Nanobody design against a Qipengyuania CHRD domain-containing protein

The target is a CHRD domain-containing protein from Qipengyuania, possibly a single domain of it: MKLRPWVIALTGIAVAALYMGASAQSGSVLSANLYGEDVVGGGAGEEAYGDFNAYAEPAAQSLCYYLEAKGVGEVTSAHVHSGKRGKNGRELVALQMSAMDETCTGVSGETIDAMIARPADYYVDVHTDAYPRGALRGQLSG

The starting nanobody, numbered sequentially along its chain: QVQLQESGGGLVQAGGSLRLSCAASGSISGINYMGWYRQAPGKQREFVAISKGRYAFHAGSVKGRFTISRDNAKNTVYLQMNSLEPEDTAVYYCNVRVNGEQYWGQGTQVTVSA

A model of the two together, with the target as the first chain:
Amino acid sequence: MKLRPWVIALTGIAVAALYMGASAQSGSVLSANLYGEDVVGGGAGEEAYGDFNAYAEPAAQSLCYYLEAKGVGEVTSAHVHSGKRGKNGRELVALQMSAMDETCTGVSGETIDAMIARPADYYVDVHTDAYPRGALRGQLSG
Amino acid sequence: QVQLQESGGGLVQAGGSLRLSCAASGSISGINYMGWYRQAPGKQREFVAISKGRYAFHAGSVKGRFTISRDNAKNTVYLQMNSLEPEDTAVYYCNVRVNGEQYWGQGTQVTVSA
């Protein structure tokens, strides 16, 4: 009577994605400095600037941010877009001007993950009546 | 009324370090927004780092080299600037936002020589 060898296949490949340094944090920061010279085709002059600062939480589907613009007059709209520097792309998120108080908006976790993974492929812009194609623009960084 | 006292600027060689401080006093109950902006000659003012609550935001150009921190007991914000480059040469301004108002420091010069 021949005994078959007992093969225990441990197929548990634990490819643990170790998140070094990610302790209690459930999201990531995203930031941009906004300038007229970064608008495709040109924007506001050299005295104009803005900034965008956000905390993005993929699991919460939440983008909480501050958005400020100076030297551009009254802002008519603002957005996050997909698009590399020098290219226009799709609008992804509508933003409100929010220099003093944090503003939060819902954004899909997939969109947030993409912005965190490759922030330079996304930009924030600000529009005014004088600059309907864009007054200020800046690529995200994280 | 809020008063801001900035310090820590100066001349430093490339690769060196500086630490900026901005202490707020006056009507400062409940400060939760303190930060640093800079303006180089011939350039627009840009944010450098912002501390709000538990969040810290850094401009992409300084991330990994500059670190903002805050001492809430002293209402003081710090900017630790390491691995300084000539492109970091600017006037650095403290910005504080409290009770729906913003306040700016007078600015401190940072000059990074090659």

All structures here are predicted, and every binding outcome is computed from them rather than measured.

The first candidate carries Y55D in CDR2, and it seems that this swap is highly unfavorable to predicted binding. The nanobody's Y55 rests against the target's own Y55, whereas the variant has no reliable placement on the target. A short, charged aspartate is probably a poor substitute for a ring against that tyrosine. The starting design remains the parent, the best design so far.

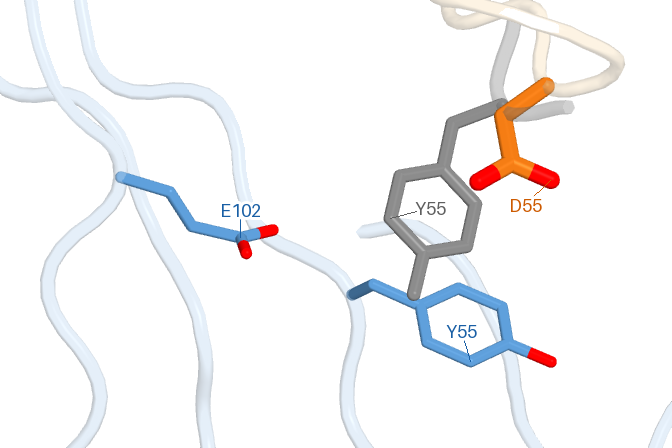
Y55D laid onto the parent's pose near target Y55 and E102, with the old side chain gray, the new one orange and target residues blue. Here and below, any dashes link polar atoms that lie close in one sampled model; the text counts only contacts that most of the models share.

The computed verdict on R54K+F57L, both in CDR2, is greatly reduced binding. In the parent, R54 only grazes target Y55, while F57 lies across the target's strand residues V29, N53 and A54. The variant cannot be placed with confidence. Losing the phenyl ring is the likelier cause, given its broader contact, but the two swaps are not separated here.

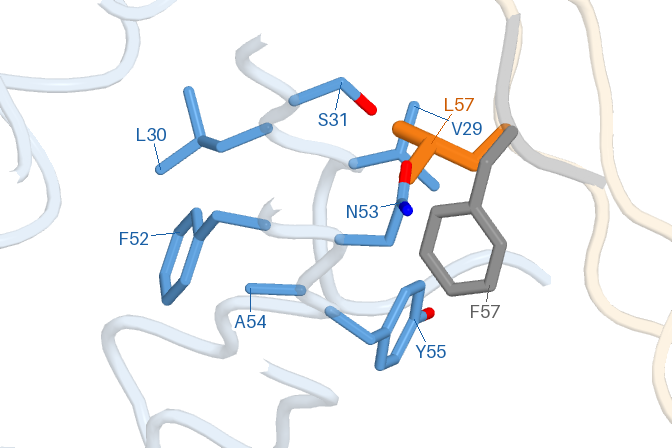
F57L laid onto the parent's pose, with target V29, S31, N53, A54 and Y55.

The F57I variant looks, in prediction, like a far worse binder than the parent. This time position 57 changes alone, and again no dependable pose emerges. Isoleucine is hydrophobic but branched and smaller, which suggests that the patch at target V29, N53 and A54 favors the reach and flat face of phenylalanine.

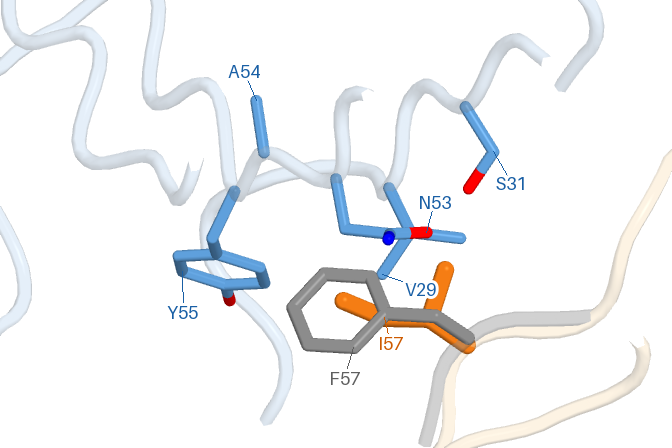
F57I laid onto the parent's pose, with target V29, N53, A54 and Y55.

The Y55H+Q102E change seems to help predicted binding. Histidine keeps a ring against target Y55. In CDR3, Q102 gives up a hydrogen bond to target E68 and contact with M100, and the new glutamate forms a salt bridge with target K70. There are apparent costs: the glutamate sits near the like-charged E68, and the nanobody's R97 comes close to K70 and loses its hydrogen bond to the backbone of target A99. Framework R45 also leaves target Y49. The salt bridge may outweigh these, though neither swap can be credited alone. Both are carried forward in the new parent.

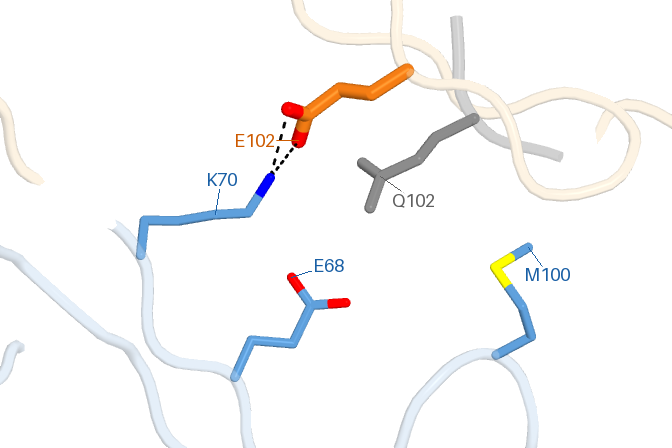
Q102E with target E68, K70 and M100.

It seems that K52Y+G100Q, when placed in the parent, is favorable to predicted binding. In CDR2, K52 touches target Y66; tyrosine keeps that contact and extends to the target's E102. In CDR3, glutamine at 100 only brushes the target's A99 to D101 loop, much as glycine brushed M100. Elsewhere, the nanobody's Y33, Y37 and R45 settle against target Y66, D51 and Y49 respectively, and R97 is no longer close to K70. The wider aromatic surface at 52 is a plausible contributor, and the pair joins the parent together.

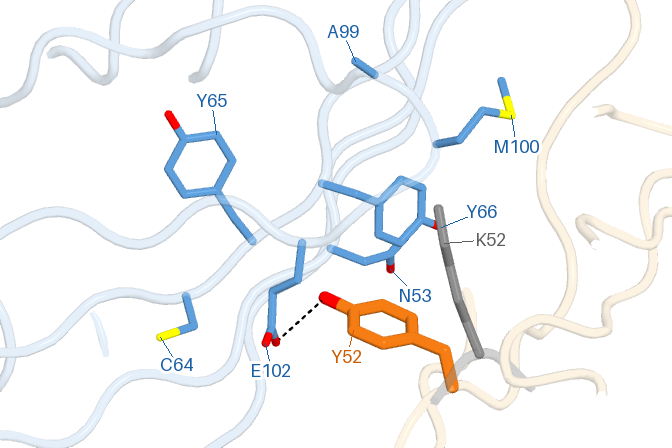
K52Y with target N53, C64, Y66 and E102.

The modelled verdict on H55K is sharply reduced binding. Lysine still touches target Y55 and even adds a salt bridge to the target's E102, so the contacts do not explain the drop. Taken with Y55D, the result suggests that position 55 prefers a ring to a charged side chain of either sign. The parent keeps H55.

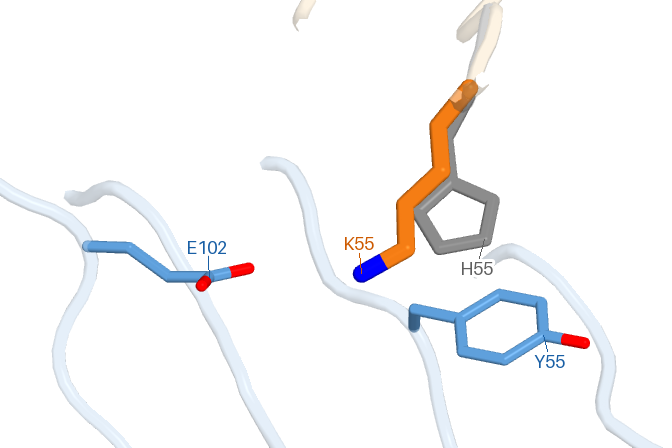
H55K with target Y55 and E102.

The I50R+E101N variant is predicted to be a much worse binder than the parent. I50 in CDR2 sits against target Y66, while E101 in CDR3 hardly reaches target M100. With both replaced, the binding pose is uncertain. A long, charged arginine may not fit where isoleucine meets the tyrosine, although a contribution from E101N cannot be excluded.

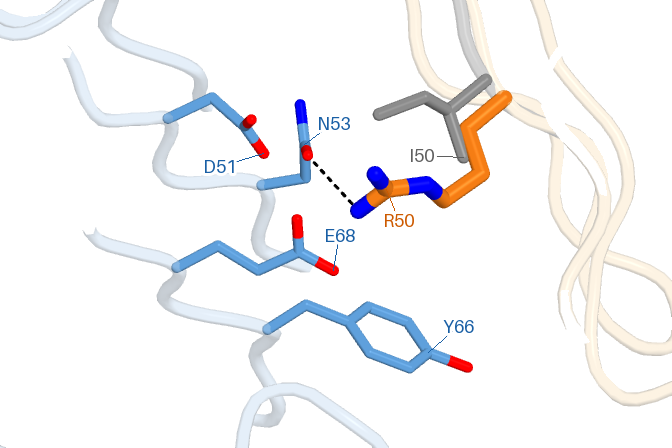
I50R with target D51, N53, Y66 and E68.

The H55K+R97F change seems to hurt predicted binding badly. The parent has H55 against target Y55, and R97 in CDR3 makes a salt bridge with target E68 while lying along M100. Phenylalanine cannot form that bridge, and the variant has no convincing pose. Since H55K is already very costly alone, this candidate says little about R97F itself.

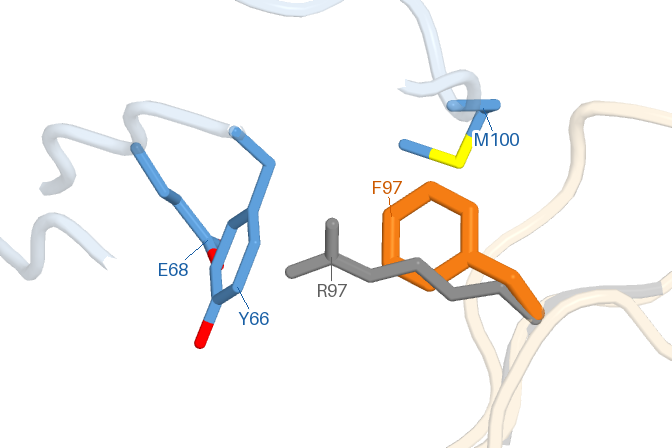
R97F laid onto the parent's pose, with target Y66, E68 and M100.

It seems that R97G on its own is strongly unfavorable to modelled binding. Glycine loses the salt bridge with target E68 and keeps only a trace of contact with M100. The nanobody shifts: CDR1 residues N32 and Y33 move onto target M100, and N32 hydrogen-bonds to D101, while Y33 leaves target Y66 and framework E46 leaves target Y35. The arginine appears to anchor the whole pose, and the replacement contacts do not compensate for it.

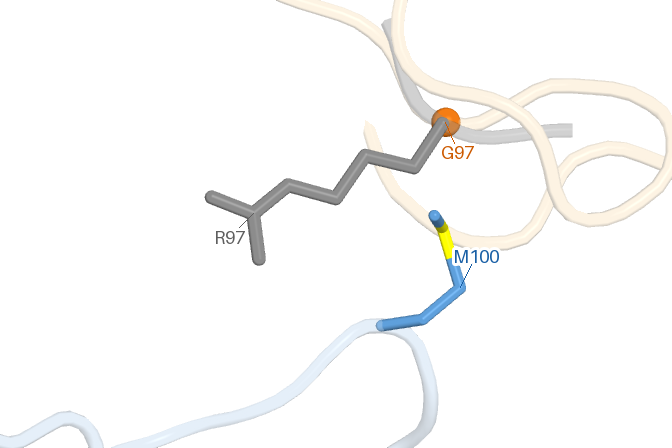
R97G with target M100, the parent laid onto the variant's pose.

For Y52E+H55Y, the predicted verdict is greatly reduced binding. Glutamate at 52 stays against target Y66 and gains a hydrogen bond to it, but brings a negative charge close to the target's E102, where tyrosine had simply rested. Tyrosine at 55 contacts target Y55 just as histidine does. Repulsion at 52 is a reasonable explanation, though the reversion at 55 may share the cost.

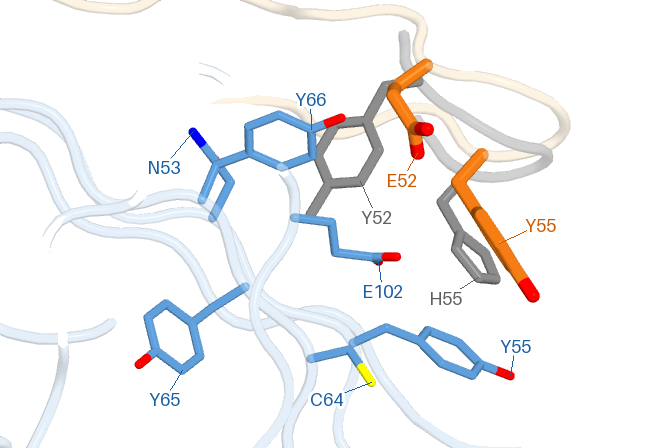
Y52E+H55Y with target Y55, Y66 and E102.

The H55Y+F57V variant looks like a worse binder than the parent in prediction. Position 55 again keeps its contact with target Y55. Valine at 57 reaches only target V29, giving up N53 and A54. The nanobody's Y52 also loses contact with the target's E102, and framework E46 no longer lies against target Y35. The reduced coverage fits a preference for phenylalanine at 57, but the effect is not isolated from H55Y.

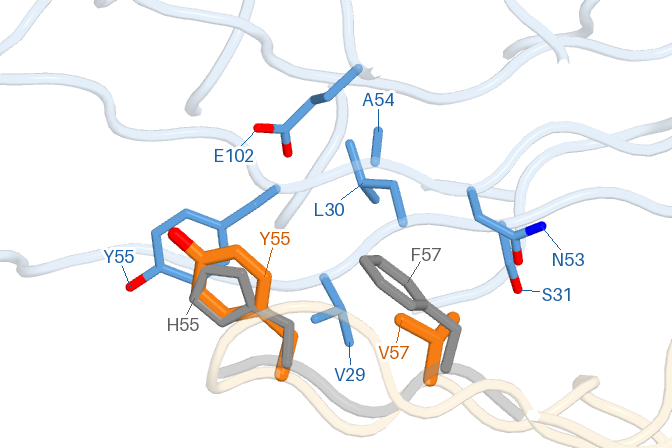
H55Y+F57V with target V29, N53, A54, Y55 and E102.

The Y52L+R97Q change is expected to hurt binding severely. It removes both the ring that spans target Y66 and E102 and the positive charge that pairs with target E68. No trustworthy pose results, and either loss could be responsible.

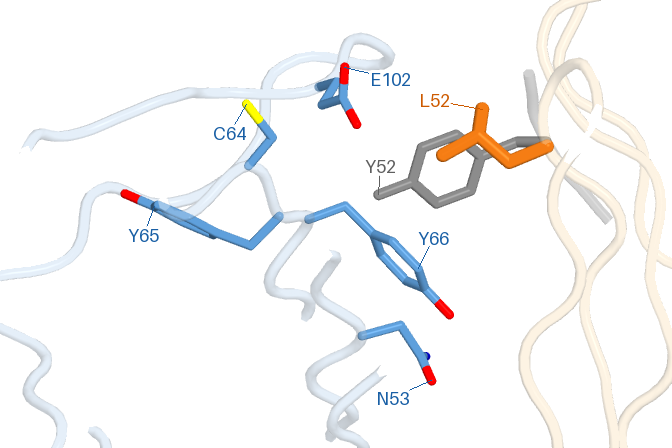
Y52L laid onto the parent's pose, with target N53, Y66 and E102.

It seems that Y52H, when placed in the parent, is unfavorable to predicted binding. Histidine remains against target Y66 and adds a hydrogen bond to it, but no longer reaches the target's E102. Because this swap stands alone, it supports the idea that tyrosine's larger surface is worth more here than a hydrogen bond to Y66. The parent keeps Y52.

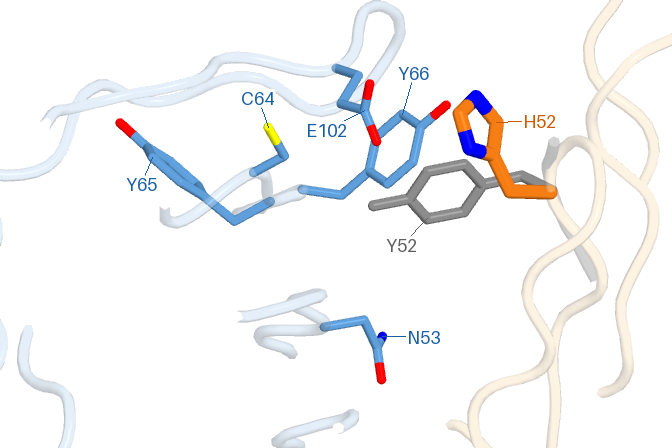
Y52H with target N53, C64, Y66 and E102.

The computed verdict on Y52L+F57M is much weaker binding. Both CDR2 rings become nonaromatic side chains, one facing target Y66 and E102 and the other facing V29, N53 and A54. The variant finds no well-defined position on the target. Hydrophobic character alone appears insufficient at these sites, although the loss cannot be divided between them.

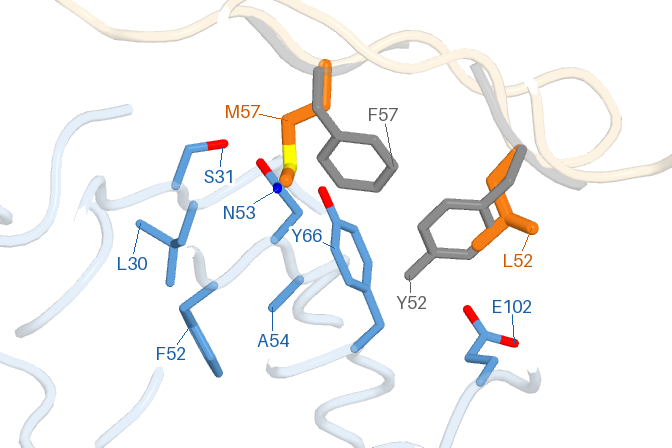
Y52L+F57M laid onto the parent's pose, with target N53, A54, Y66 and E102.

The Y52L+R97N variant is modelled as a far worse binder than the parent. Asparagine, like glutamine, lacks the charge to pair with target E68, and it is shorter still. Leucine again replaces the ring beside target Y66, and the pose is again unresolved. With two interface residues changed at once, neither can be singled out.

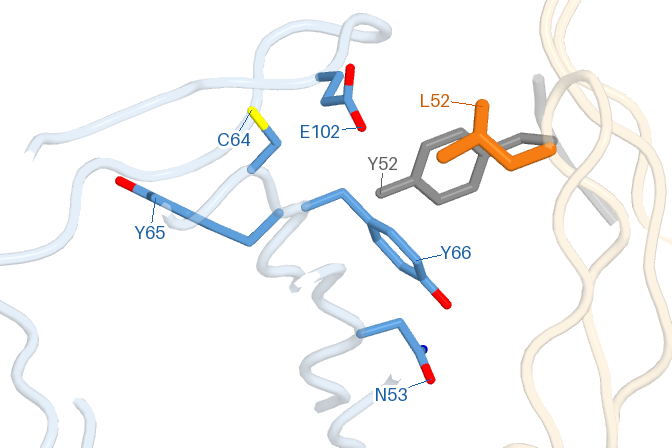
Y52L laid onto the parent's pose, with target C64, Y66 and E102.

The Y33A+E102Q change seems to hurt predicted binding greatly. Alanine removes the CDR1 ring that lies against target Y66. Glutamine at the nanobody's position 102 relieves the like-charge pairing with target E68, but cannot make the salt bridge to K70. The variant has no reliable pose, and the cause could lie with either swap or both.

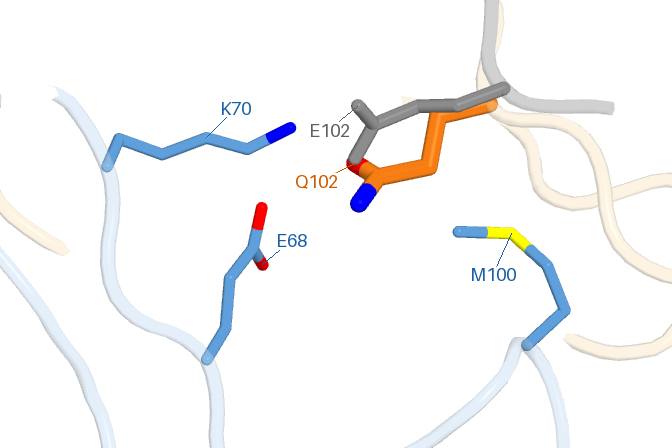
E102Q laid onto the parent's pose, with target E68, K70 and M100.

It seems that I50V is favorable to predicted binding. Valine, one carbon smaller, gives up isoleucine's contact with target Y66 and only skims N53. Meanwhile the nanobody's Y52 gains hydrogen bonds to the backbone of target N53 and C64. Trimming position 50 may let that tyrosine seat more closely against the strands, so a lost contact can enable better ones nearby. I50V is carried into the parent.

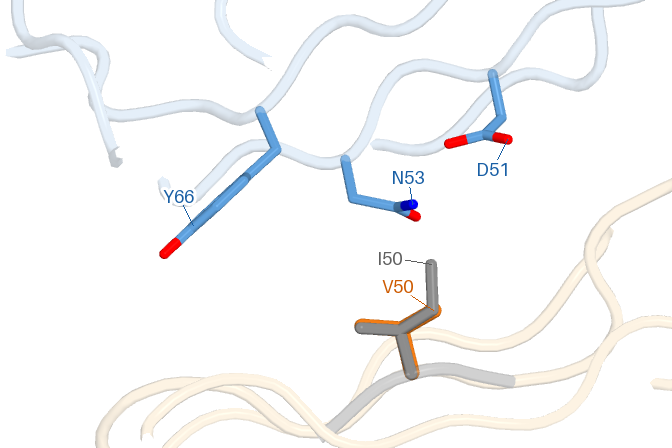
I50V with target D51, N53 and Y66.

The predicted verdict on Y33H+H58F is greatly reduced binding. Histidine at 33 scarcely reaches target Y66, where tyrosine made full contact. In CDR2, position 58 goes from grazing target S31 to hydrogen-bonding with it through the nanobody's backbone. Framework Q44 gains hydrogen bonds to the backbone of target E46 and A48, and G60 gains one to target S141. However, the nanobody's Y52 loses its bond to the N53 backbone, and its E46 and F47 no longer lie against target Y35 and S31. Weaker packing around Y66 may outweigh the added bonds, though neither swap is tested alone.

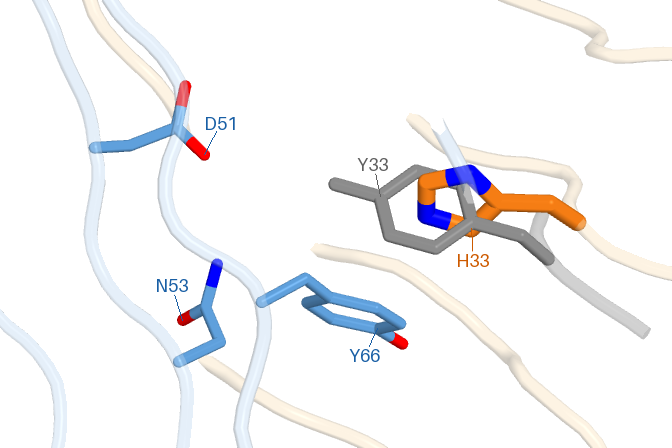
Y33H with target D51, N53 and Y66.

The best design overall carries I50V+K52Y+Y55H+G100Q+Q102E and is predicted to bind far better than the start, with a confidently modelled interface: QVQLQESGGGLVQAGGSLRLSCAASGSISGINYMGWYRQAPGKQREFVAVSYGRHAFHAGSVKGRFTISRDNAKNTVYLQMNSLEPEDTAVYYCNVRVNQEEYWGQGTQVTVSA

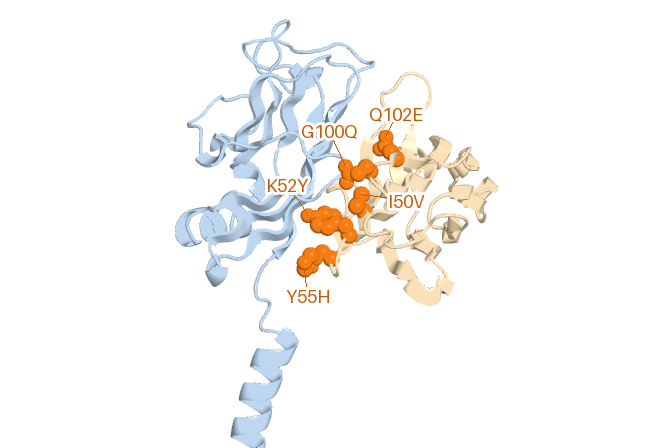
The final complex, with the target pale blue, the nanobody pale orange and side chains that differ from the start as orange spheres.

Against this target, the predictions favor rings laid across the strands. That means F57 over target V29, N53 and A54, a ring such as histidine at 55 against target Y55, and Y52 against target Y66 and E102, helped by the smaller valine at 50. Y33 also meets Y66, although it is only ever changed alongside another residue.

In CDR3, the predictions favor R97 paired with target E68 and resting on M100. The best design also has glutamate at 102 paired with target K70 and glutamine at 100 hydrogen-bonded to target D101, each introduced with a second swap. The framework supplies much of the remaining interface, untested by any swap: Y37 meets target D51, Q44 to E46 cover Y35 and Y49, F47 spans S31 to N33, D51 and N53, and K63 reaches G142.

The predictions argue against aspartate or lysine at 55, smaller side chains at 52, aliphatic replacements at 57 and the loss of R97. Arginine at 50 and a negative charge at 52 are also suspect. An added salt bridge or hydrogen bond does not by itself predict stronger binding here, particularly when it comes at the cost of aromatic packing.